The site on this target is awkward because it mixes opposites. A loop of prolines and acid, Pro110, Asp111 and Pro112, offers flat greasy surface beside negative charge. The neighbouring helices add Asp20, Glu24, Glu113 and Glu117, yet also the positive Arg21, with Met14 and Leu116 as oily patches among them. A binder must cover the prolines, answer the acids, and avoid setting like charges against each other.

The target was archaemetzincin from Methanopyrus, a member of a family of zinc-dependent proteases; the chain used may be a single domain. Its sequence was: MKLCLVAFDGRIPMLSSIVDRFEEHVSEYLGEVKVKKKRAKLPEHAYSKVRGQYLARALLDTLRGMKGEYDRVLGLTSEDLYAPGLNFVFGQARCPGREAVVSVARLLDPDPELYLERVVKELTHELGHTFGLGHCPDRNCVMSFSSSLLEVDRKSPNFCRRCTELLQRNLKRGG

The binder was a nanobody, numbered sequentially along the chain shown, and it started as: QVQLQESGGGLVQAGGSLRLSCAASGNISSFNYIGWYRQAPGKEREFVAAILRDGDISYADSVKGRFTISRDNAKNTVYLQMNSLKPEDTAVYYCASEGRKYWGQGTQVTVSS

Here is the predicted structure of the unmutated complex.
């Protein structure tokens, strides 16, 4: 499994720790994982001055244009994101698809371990969408829908048994 | 299996200093995370300071500028230098590692006015 992690800016706290913990975590489900780090520019046209936010889909479109033979491309940004009809999103992904993006803007905490846990959960959640997983009704599953930090903090970083079985089935179908 | 042991607590007057030590079993250079937490009577445990494997350091706002975390890989020890102590710093101080999975027994710090 070849993953590309793309930093959209240089202000993402503890990026190396995020990458290492995410790689270790998802290798439990995906088998051998190779992560390559790259950078990309934020799409200037997608910034809403009124909101102070970037449109999440525009970041996904930027990642689609990235060259290379990657099974998945995951973007990280320190900028806040929105989607139409929502005040903000923690992330967005193609479902199924190749691209996902996560914003750390609303995940920050003075305790670095809590911050890292949050980011790994959101990256794992969006990665699950790229394999075609929807939201899970099990609130402890990483695929459960979260609209607040409280909900992010309450869920496990792990796929539940059902979501693990779906993930493994979708991996056998070639993704 | 990780064992952590804190030392260096005690009674000190406000404005004074203490240095806490957290001795670890095993090689601390391989730990992803070592942090200090504290718990005052009747309060929840709160984050104080942390050092990550790559050397990144974080502090709670209440201790910034007064406390300094450091490590000595040769001694397998992490230190918390606490300066300009206030009565509000009175608590049991704990070190934790590996995603807050392993905890020491704690060391009491008492700051008298």
């Amino acid at each position: 499994m070849k993953l590309c992690l793309v930093a959209f800016d240089g202000r993402i706290p503890m990026l190396s720790s995020i990458v290492d913990r995410f790689e270790e975590h998802v290798s439990e489900y995906l088998g051998e994982v190779k992560v390559k780090k790259k950078r990309a520019k934020l799409p200037e046209h997608a910034y809403s001055k009124v909101r102070g936010q970037y449109l999440a889909r525009a970041l996904l479109d930027t990642l689609r244009g990235m060259k290379g033979e990657y099974d998945r491309v995951l973007g990280l940004t320190s900028e806040d994101l929105y989607a139409p009809g929502l005040n903000f999103v923690f992330g967005q992904a193609r479902c199924p698809g190749r691209e996902a993006v996560v914003s750390v803007a609303r995940l920050l905490d003075p305790d670095p371990e809590l911050y890292l846990e949050r980011v790994v959960k959101e990256l794992t959640h969006e990665l699950g969408h790229t394999f075609g997983l929807g939201h899970c009704p099990d609130r402890n599953c990483v695929m459960s829908f979260s609209s607040s930090l409280l909900e992010v903090d309450r869920k496990s970083p792990n796929f539940c048994r059902r979501c693990t079985e779906l993930l493994q089935r979708n991996l056998k179908r070639g993704g | 299996q990780v064992q952590l042991q804190e030392s260096g607590g005690g009674l000190v007057q406000a404005g004074g200093s203490l240095r806490l030590s957290c001795a670890a079993s095993g090689n601390i250079s391989s730990f992803n995370y070592i942090g200090w937490y504290r718990q005052a009577p009747g309060k929840e445990r709160e984050f104080v300071a942390a050092i990550l494997r790559d050397g990144d350091i974080s502090y709670a706002d209440s201790v910034k500028g007064r406390f300094t975390i450091s490590r000595d890989n040769a001694k397998n020890t992490v230190y918390l230098q606490m300066n300009s102590l206030k009565p509000e710093d009175t608590a049991v101080y704990y070190c934790a590692s590996e995603g807050r999975k392993y905890w020491g027994q704690g060391t009491q710090v008492t700051v008298s006015s």

Every structure and every outcome reported here was computed by a model, and none was measured in a laboratory.

In the starting model, the binder's CDR1 residue Tyr33 hydrogen-bonded to target Asp111 and lay against Pro112 and Glu113. Framework residues Tyr37 and Phe47 covered the proline loop, with Tyr37 also hydrogen-bonding to Asp111. In CDR2, Ala50, Leu52 and Ser58 all met Pro112. In CDR3, the backbone of Gly99 hydrogen-bonded to Glu113, and Arg100 formed salt bridges with Asp111 and Glu117. Each trial below was compared with the running best.

Trial 1 made the edit alanine 50 to leucine. Ala50, in CDR2, touched target Pro112 with its small methyl group. Were the binder to take on leucine here, the predicted result would be a loss of binding. No reliable placement was obtained for the new side chain, so the contacts do not explain the result; leucine's extra bulk may have been hard to fit. The starting design remained the running best.

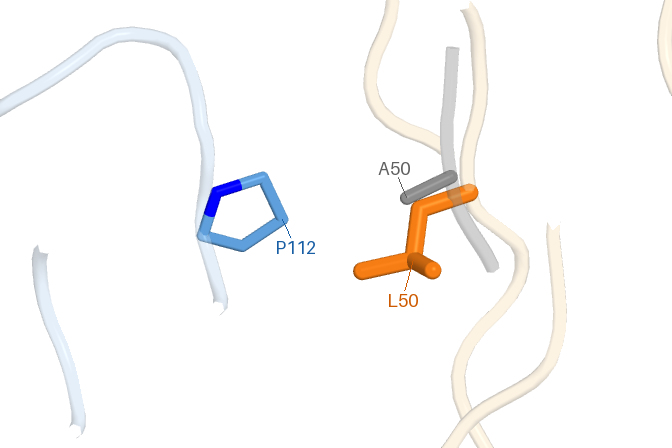
Alanine 50 to leucine beside target Pro112, with the old side chain in gray, the new one in orange and the target residue in blue. Throughout, dashed lines are the polar contacts of just the one model drawn; a bond that most other predictions lack is treated as absent in the text.

Trial 2 tested the same position with the edit alanine 50 to serine, which adds only a hydroxyl to the side chain that met Pro112. Scored with serine 50, the variant drew a predicted verdict of loss. Again the placement was too uncertain to read contacts from. A polar group facing a greasy proline is a possible reason, but no more than that. Alanine stayed.

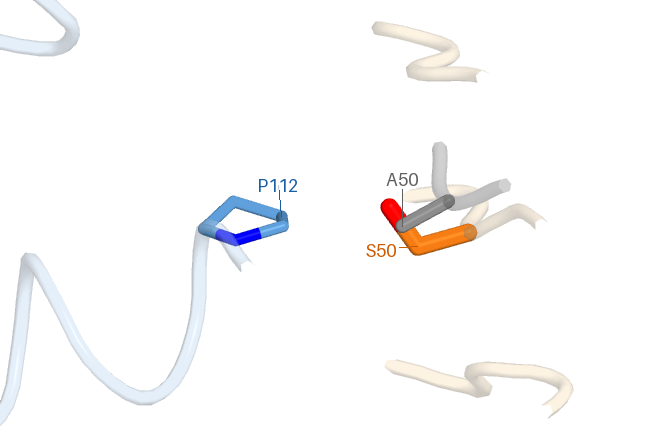
Alanine 50 to serine beside target Pro112.

Trial 3 made the edit serine 58 to leucine, at the far end of CDR2, where the serine touched Pro112. For the leucine 58 variant, the predicted affinity improved. Leu58 reached both Pro110 and Pro112, and the binder shifted on the target. Tyr33 exchanged its hydrogen bond to Asp111 for one to Glu113, while Leu52 lost Pro112 and the Gly99 backbone lost its bond to Glu113. Wider greasy cover over the prolines probably outweighed those losses. This design became the running best.

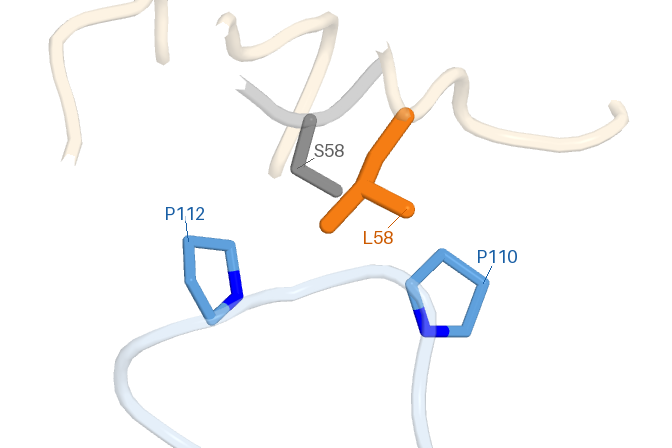
Serine 58 to leucine near target Pro110 and Pro112.

Trial 4 combined two edits, asparagine 32 to aspartate in CDR1 and leucine 52 to isoleucine in CDR2. Asn32 hydrogen-bonded to target Ser17, and Leu52 rested on Met14. Were the binder to take on both, the predicted result would be an improvement in binding. Asp32 kept Ser17 and added a salt bridge with Arg21, Ile52 stayed on Met14, and the binder's Arg53 gained a salt bridge with Asp20. The new opposite-charge pairs are a plausible cause, though the trial did not separate the edits. Both were carried forward.

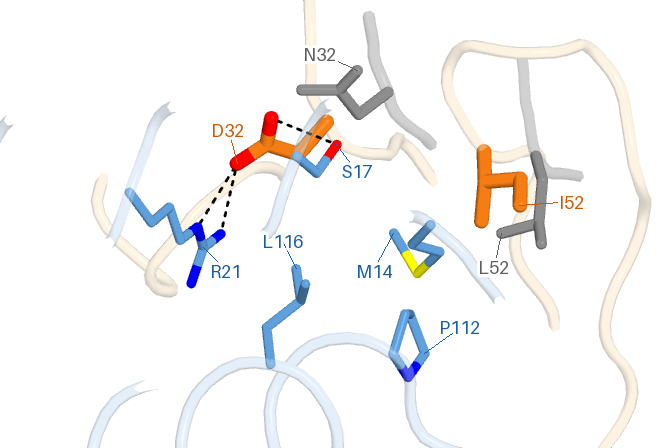
Asparagine 32 to aspartate and leucine 52 to isoleucine, with target Met14, Ser17, Arg21, Pro112 and Leu116.

Trial 5 made the edit glutamate 98 to serine in CDR3. Glu98 only grazed target Arg21, forming no salt bridge despite the opposite charge. Scored with serine 98, the design earned a predicted verdict of gain. Ser98 made only slight contact with Arg21 and Glu113, while Asp32 newly reached Leu116. Since little was gained directly, the likelier benefit was removing a negative charge from an acid-rich neighbourhood. Serine 98 joined the running best.

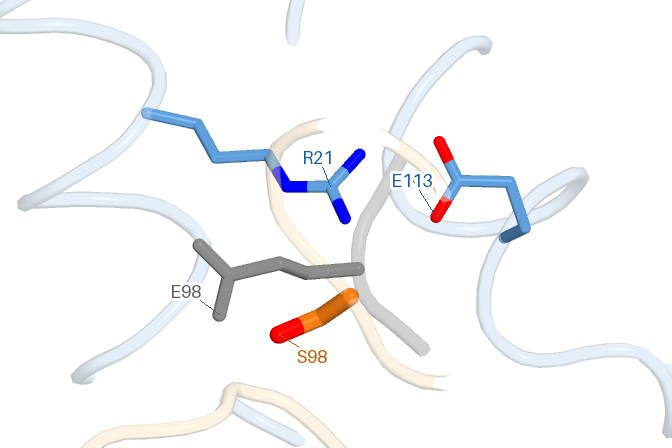
Glutamate 98 to serine near target Arg21 and Glu113.

Trial 6 paired tyrosine 59 to glycine in CDR2 with glycine 99 to aspartate in CDR3. Tyr59 lightly touched target Pro110, and Gly99 lightly touched Arg21. For this double variant, the predicted affinity declined. Gly59 still grazed Pro110, but Asp99 held no steady contact with the target, not even with the oppositely charged Arg21, and Asp32 lost Leu116. Another negative charge near the target's acids may have been unwelcome, though the glycine could equally have contributed. Neither edit was kept.

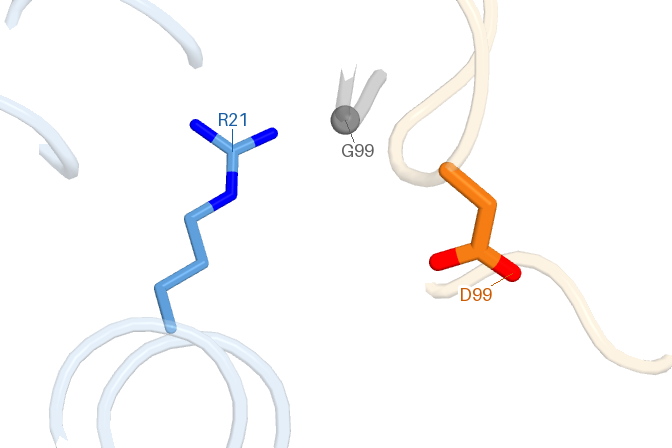
Glycine 99 to aspartate near target Arg21.

Trial 7 combined tyrosine 33 to histidine with leucine 58 to phenylalanine. Tyr33 lay on target Pro112 and Glu113 and hydrogen-bonded to Glu113; Leu58 covered Pro112. Were the binder to take on this pair, the predicted result would be no real change in binding. His33 kept Glu113 but lost Pro112, while Phe58 covered Met14 as well as Pro112. Arg100 regained a salt bridge with Glu117, but Asp32 lost its salt bridge with Arg21. Gains and losses appeared to offset each other, and the running best stood.

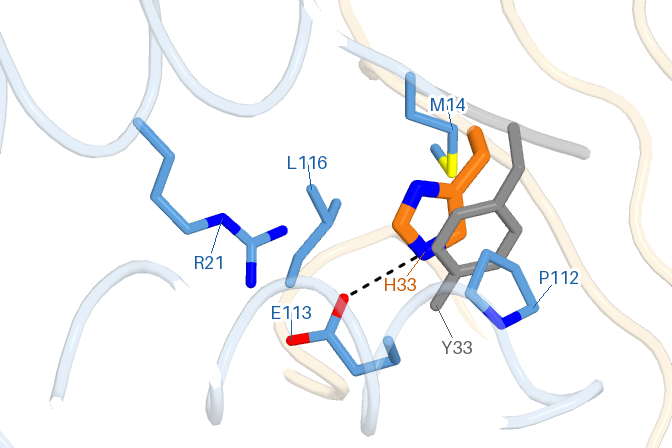
Tyrosine 33 to histidine, with target Met14, Arg21, Pro112, Glu113 and Leu116.

Trial 8 kept the leucine 58 to phenylalanine edit but paired it with tyrosine 33 to glycine, starting from the same contacts to Pro112 and Glu113. Scored together, the two edits drew a predicted verdict of loss. Phe58 again covered Met14 and Pro112, but Gly33 had no steady contact, and Asp32 lost its hydrogen bond to Ser17. Because trial 7 differed only at position 33, the comparison points to glycine as poorer than histidine there, probably because it has no side chain to contribute. The running best was unchanged.

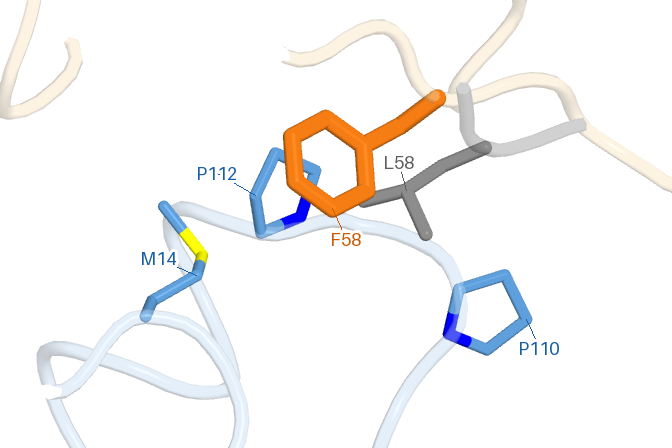
Leucine 58 to phenylalanine, with target Met14, Pro110 and Pro112.

Trial 9 combined leucine 58 to serine with glycine 99 to arginine. Leu58 covered target Pro112, and Gly99 merely brushed Arg21. For the double variant, the predicted affinity improved. Ser58 hydrogen-bonded to the backbone of Pro110. Arg99 formed a salt bridge with Glu24, and its backbone hydrogen-bonded to Glu113, although it also sat close to the like-charged Arg21. The pairing with Glu24 may have more than paid for that crowding, but the share owed to each edit is unknown. Both were carried forward, returning position 58 to its original serine.

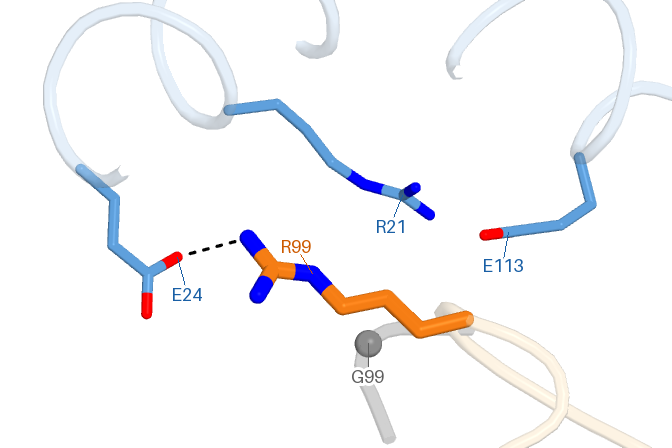
Glycine 99 to arginine near target Arg21, Glu24 and Glu113, with the old binder laid onto the new pose.

Trial 10 joined serine 98 to glutamate with arginine 99 to asparagine. Ser98 grazed target Arg21 and Glu113, while Arg99 held Glu24 and Glu113. Were the binder to take on both, the predicted result would be a large loss of binding. Asn99 hydrogen-bonded to Arg21 and kept its backbone bond to Glu113, but the salt bridge with Glu24 was gone, and so was the one between Asp32 and Arg21. Swapping a positive charge for a neutral side chain while adding a negative one probably suited the acidic surface badly. Neither edit was retained.

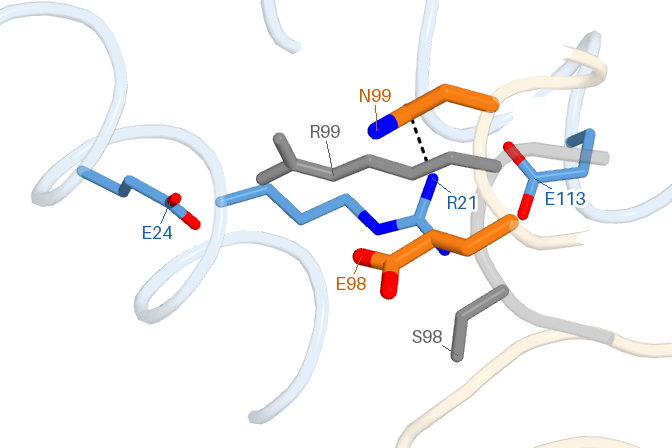
Arginine 99 to asparagine and serine 98 to glutamate, with target Arg21, Glu24 and Glu113.

Trial 11 combined tyrosine 33 to arginine with arginine 53 to alanine. Tyr33 contacted target Pro112 and Glu113; Arg53, in CDR2, hydrogen-bonded to Ser17 and formed a salt bridge with Asp20. Scored as a pair, these edits drew a predicted verdict of heavy loss. Arg33 made a salt bridge with Glu113 but sat near the like-charged Arg21 and left Pro112, while Ala53 was too short to hold Asp20. Asp32 also lost Ser17 and Arg21. The lost charge pairs are a reasonable explanation, without dividing blame between the edits. The running best stood.

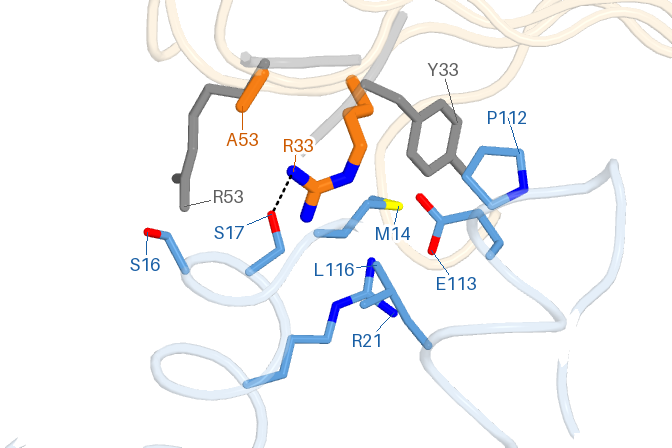
Tyrosine 33 to arginine and arginine 53 to alanine, with target Met14, Ser16, Ser17, Arg21, Pro112, Glu113 and Leu116.

Trial 12 paired arginine 53 to threonine with serine 58 to methionine. Arg53 held target Ser17 and Asp20, and Ser58 hydrogen-bonded to the Pro110 backbone. For this variant, the predicted affinity declined sharply. Thr53 made no steady contact, and Met58 rested on Met14 instead of bonding to Pro110. Threonine is short and uncharged, so it could not replace the pairing with Asp20; methionine's part remains unresolved. Both edits were dropped.

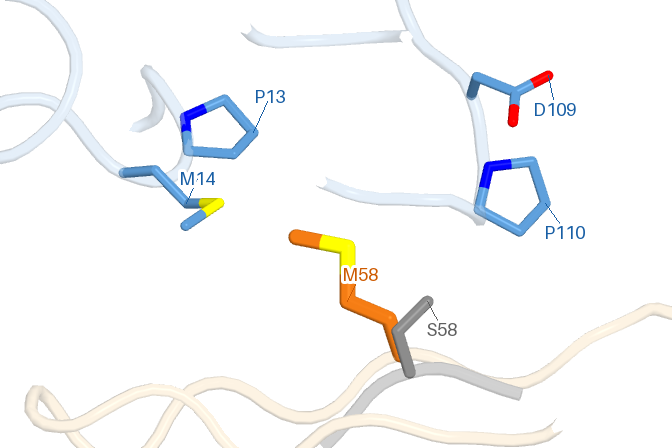
Serine 58 to methionine, with target Pro13, Met14, Asp109 and Pro110.

Trial 13 combined tyrosine 33 to asparagine with serine 58 to glutamine. The old residues were Tyr33, on target Pro112 and Glu113, and Ser58, bonded to the Pro110 backbone. Were the binder to take on both, the predicted result would be a large loss of binding. Asn33 kept a hydrogen bond to Glu113 but not the contact with Pro112, which Gln58 now touched. Asp32 lost Ser17 and Arg21. Losing the aromatic ring at position 33 is a likely contributor, though glutamine may also have hurt. The running best was unchanged.

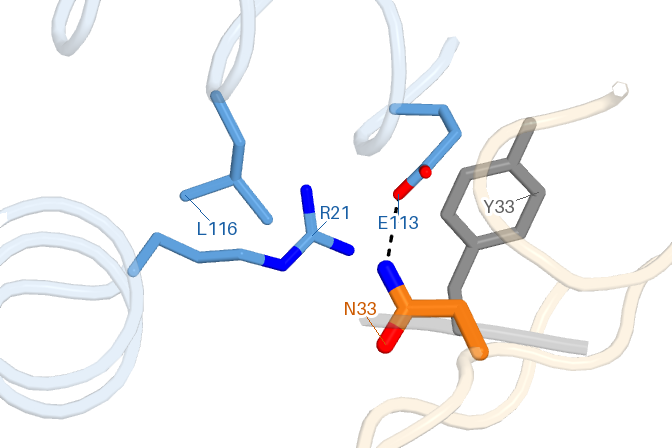
Tyrosine 33 to asparagine near target Arg21, Glu113 and Leu116, with the old binder laid onto the new pose.

Trial 14 joined tyrosine 33 to phenylalanine with isoleucine 57 to threonine in CDR2. Tyr33 lay on target Pro112 and Glu113 and hydrogen-bonded to Glu113; Ile57 had no steady contact. Scored together, they earned a predicted verdict of gain. Phe33 kept both surfaces without the hydrogen bond, Thr57 still touched nothing steadily, and Arg100 gained a salt bridge with Glu117. Arg53, however, lost Ser17 and Asp20. Retaining the aromatic ring may have mattered more than the hydroxyl, but the contacts do not show what threonine did. Both edits entered the running best.

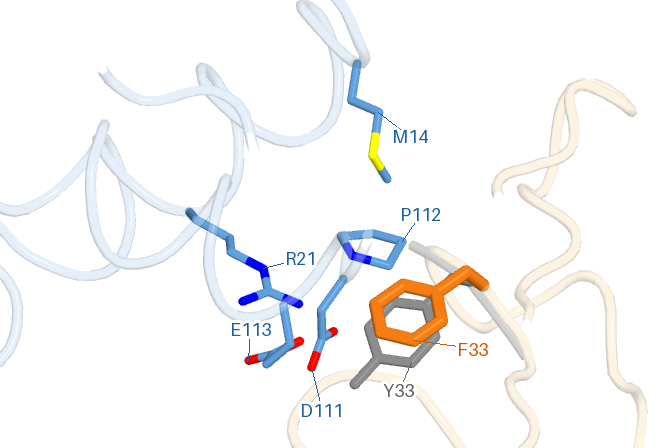
Tyrosine 33 to phenylalanine, with target Met14, Arg21, Asp111, Pro112 and Glu113.

Trial 15 made the edit isoleucine 52 to phenylalanine. Ile52 rested on target Met14. For the phenylalanine 52 variant, the predicted affinity declined. Phe52 touched both Met14 and Pro112, and Phe33 also reached Met14, but Asp32 lost its salt bridge with Arg21. The larger ring may have disturbed that charge pair, so more greasy contact did not mean a better predicted interface. Isoleucine stayed.

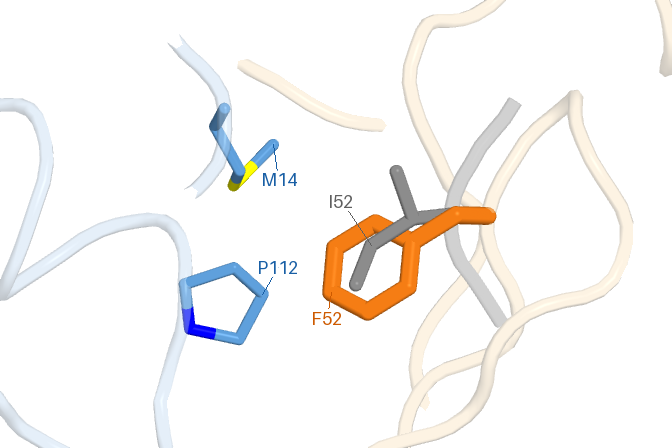
Isoleucine 52 to phenylalanine near target Met14 and Pro112.

The overall best was therefore the design from trial 14, predicted to be far better than the start. It carried aspartate 32, phenylalanine 33, isoleucine 52, threonine 57, serine 98 and arginine 99, and its sequence was: QVQLQESGGGLVQAGGSLRLSCAASGNISSFDFIGWYRQAPGKEREFVAAIIRDGDTSYADSVKGRFTISRDNAKNTVYLQMNSLKPEDTAVYYCASSRRKYWGQGTQVTVSS

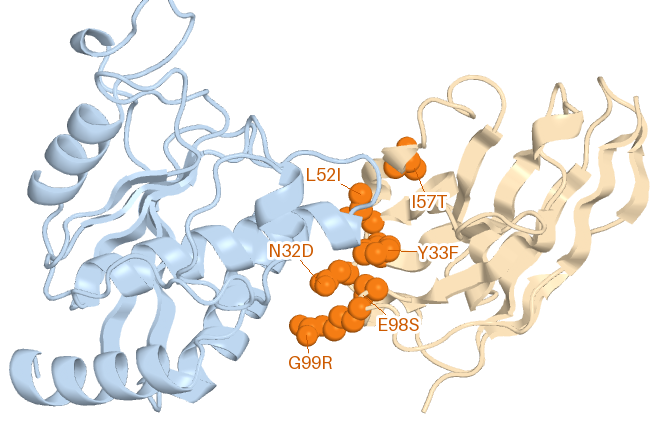
The whole final complex, with the target in pale blue, the binder in pale orange and the side chains that differ from the start as orange spheres.

Taken together, the predictions favored a binder that covers the target's prolines with modest greasy or aromatic groups and places charges precisely. Position 33 favored an aromatic ring: phenylalanine did best, histidine held level in company, and glycine, arginine and asparagine all fared worse in their pairings. Position 50 favored small, nonpolar alanine over both alternatives. Position 52 suited isoleucine on Met14, while phenylalanine was worse on its own.

For charge, aspartate at 32 could pair with Arg21, and arginine at 99 with Glu24, though both arrived alongside other edits. Arg100, never varied, answered Asp111 and Glu117. At 98, serine was favored over glutamate, so added negative charge in CDR3 is best avoided. Arginine at 53 is worth keeping provisionally: both replacements came with large predicted losses, but always beside a second edit, and the final model shows no steady contact for it. Position 58 depended on context. Leucine helped early, yet serine, bonded to the Pro110 backbone, belonged to the best design, and methionine and glutamine appeared only in losing pairs. Tyr37 and Phe47 covered the proline loop throughout and were never tested.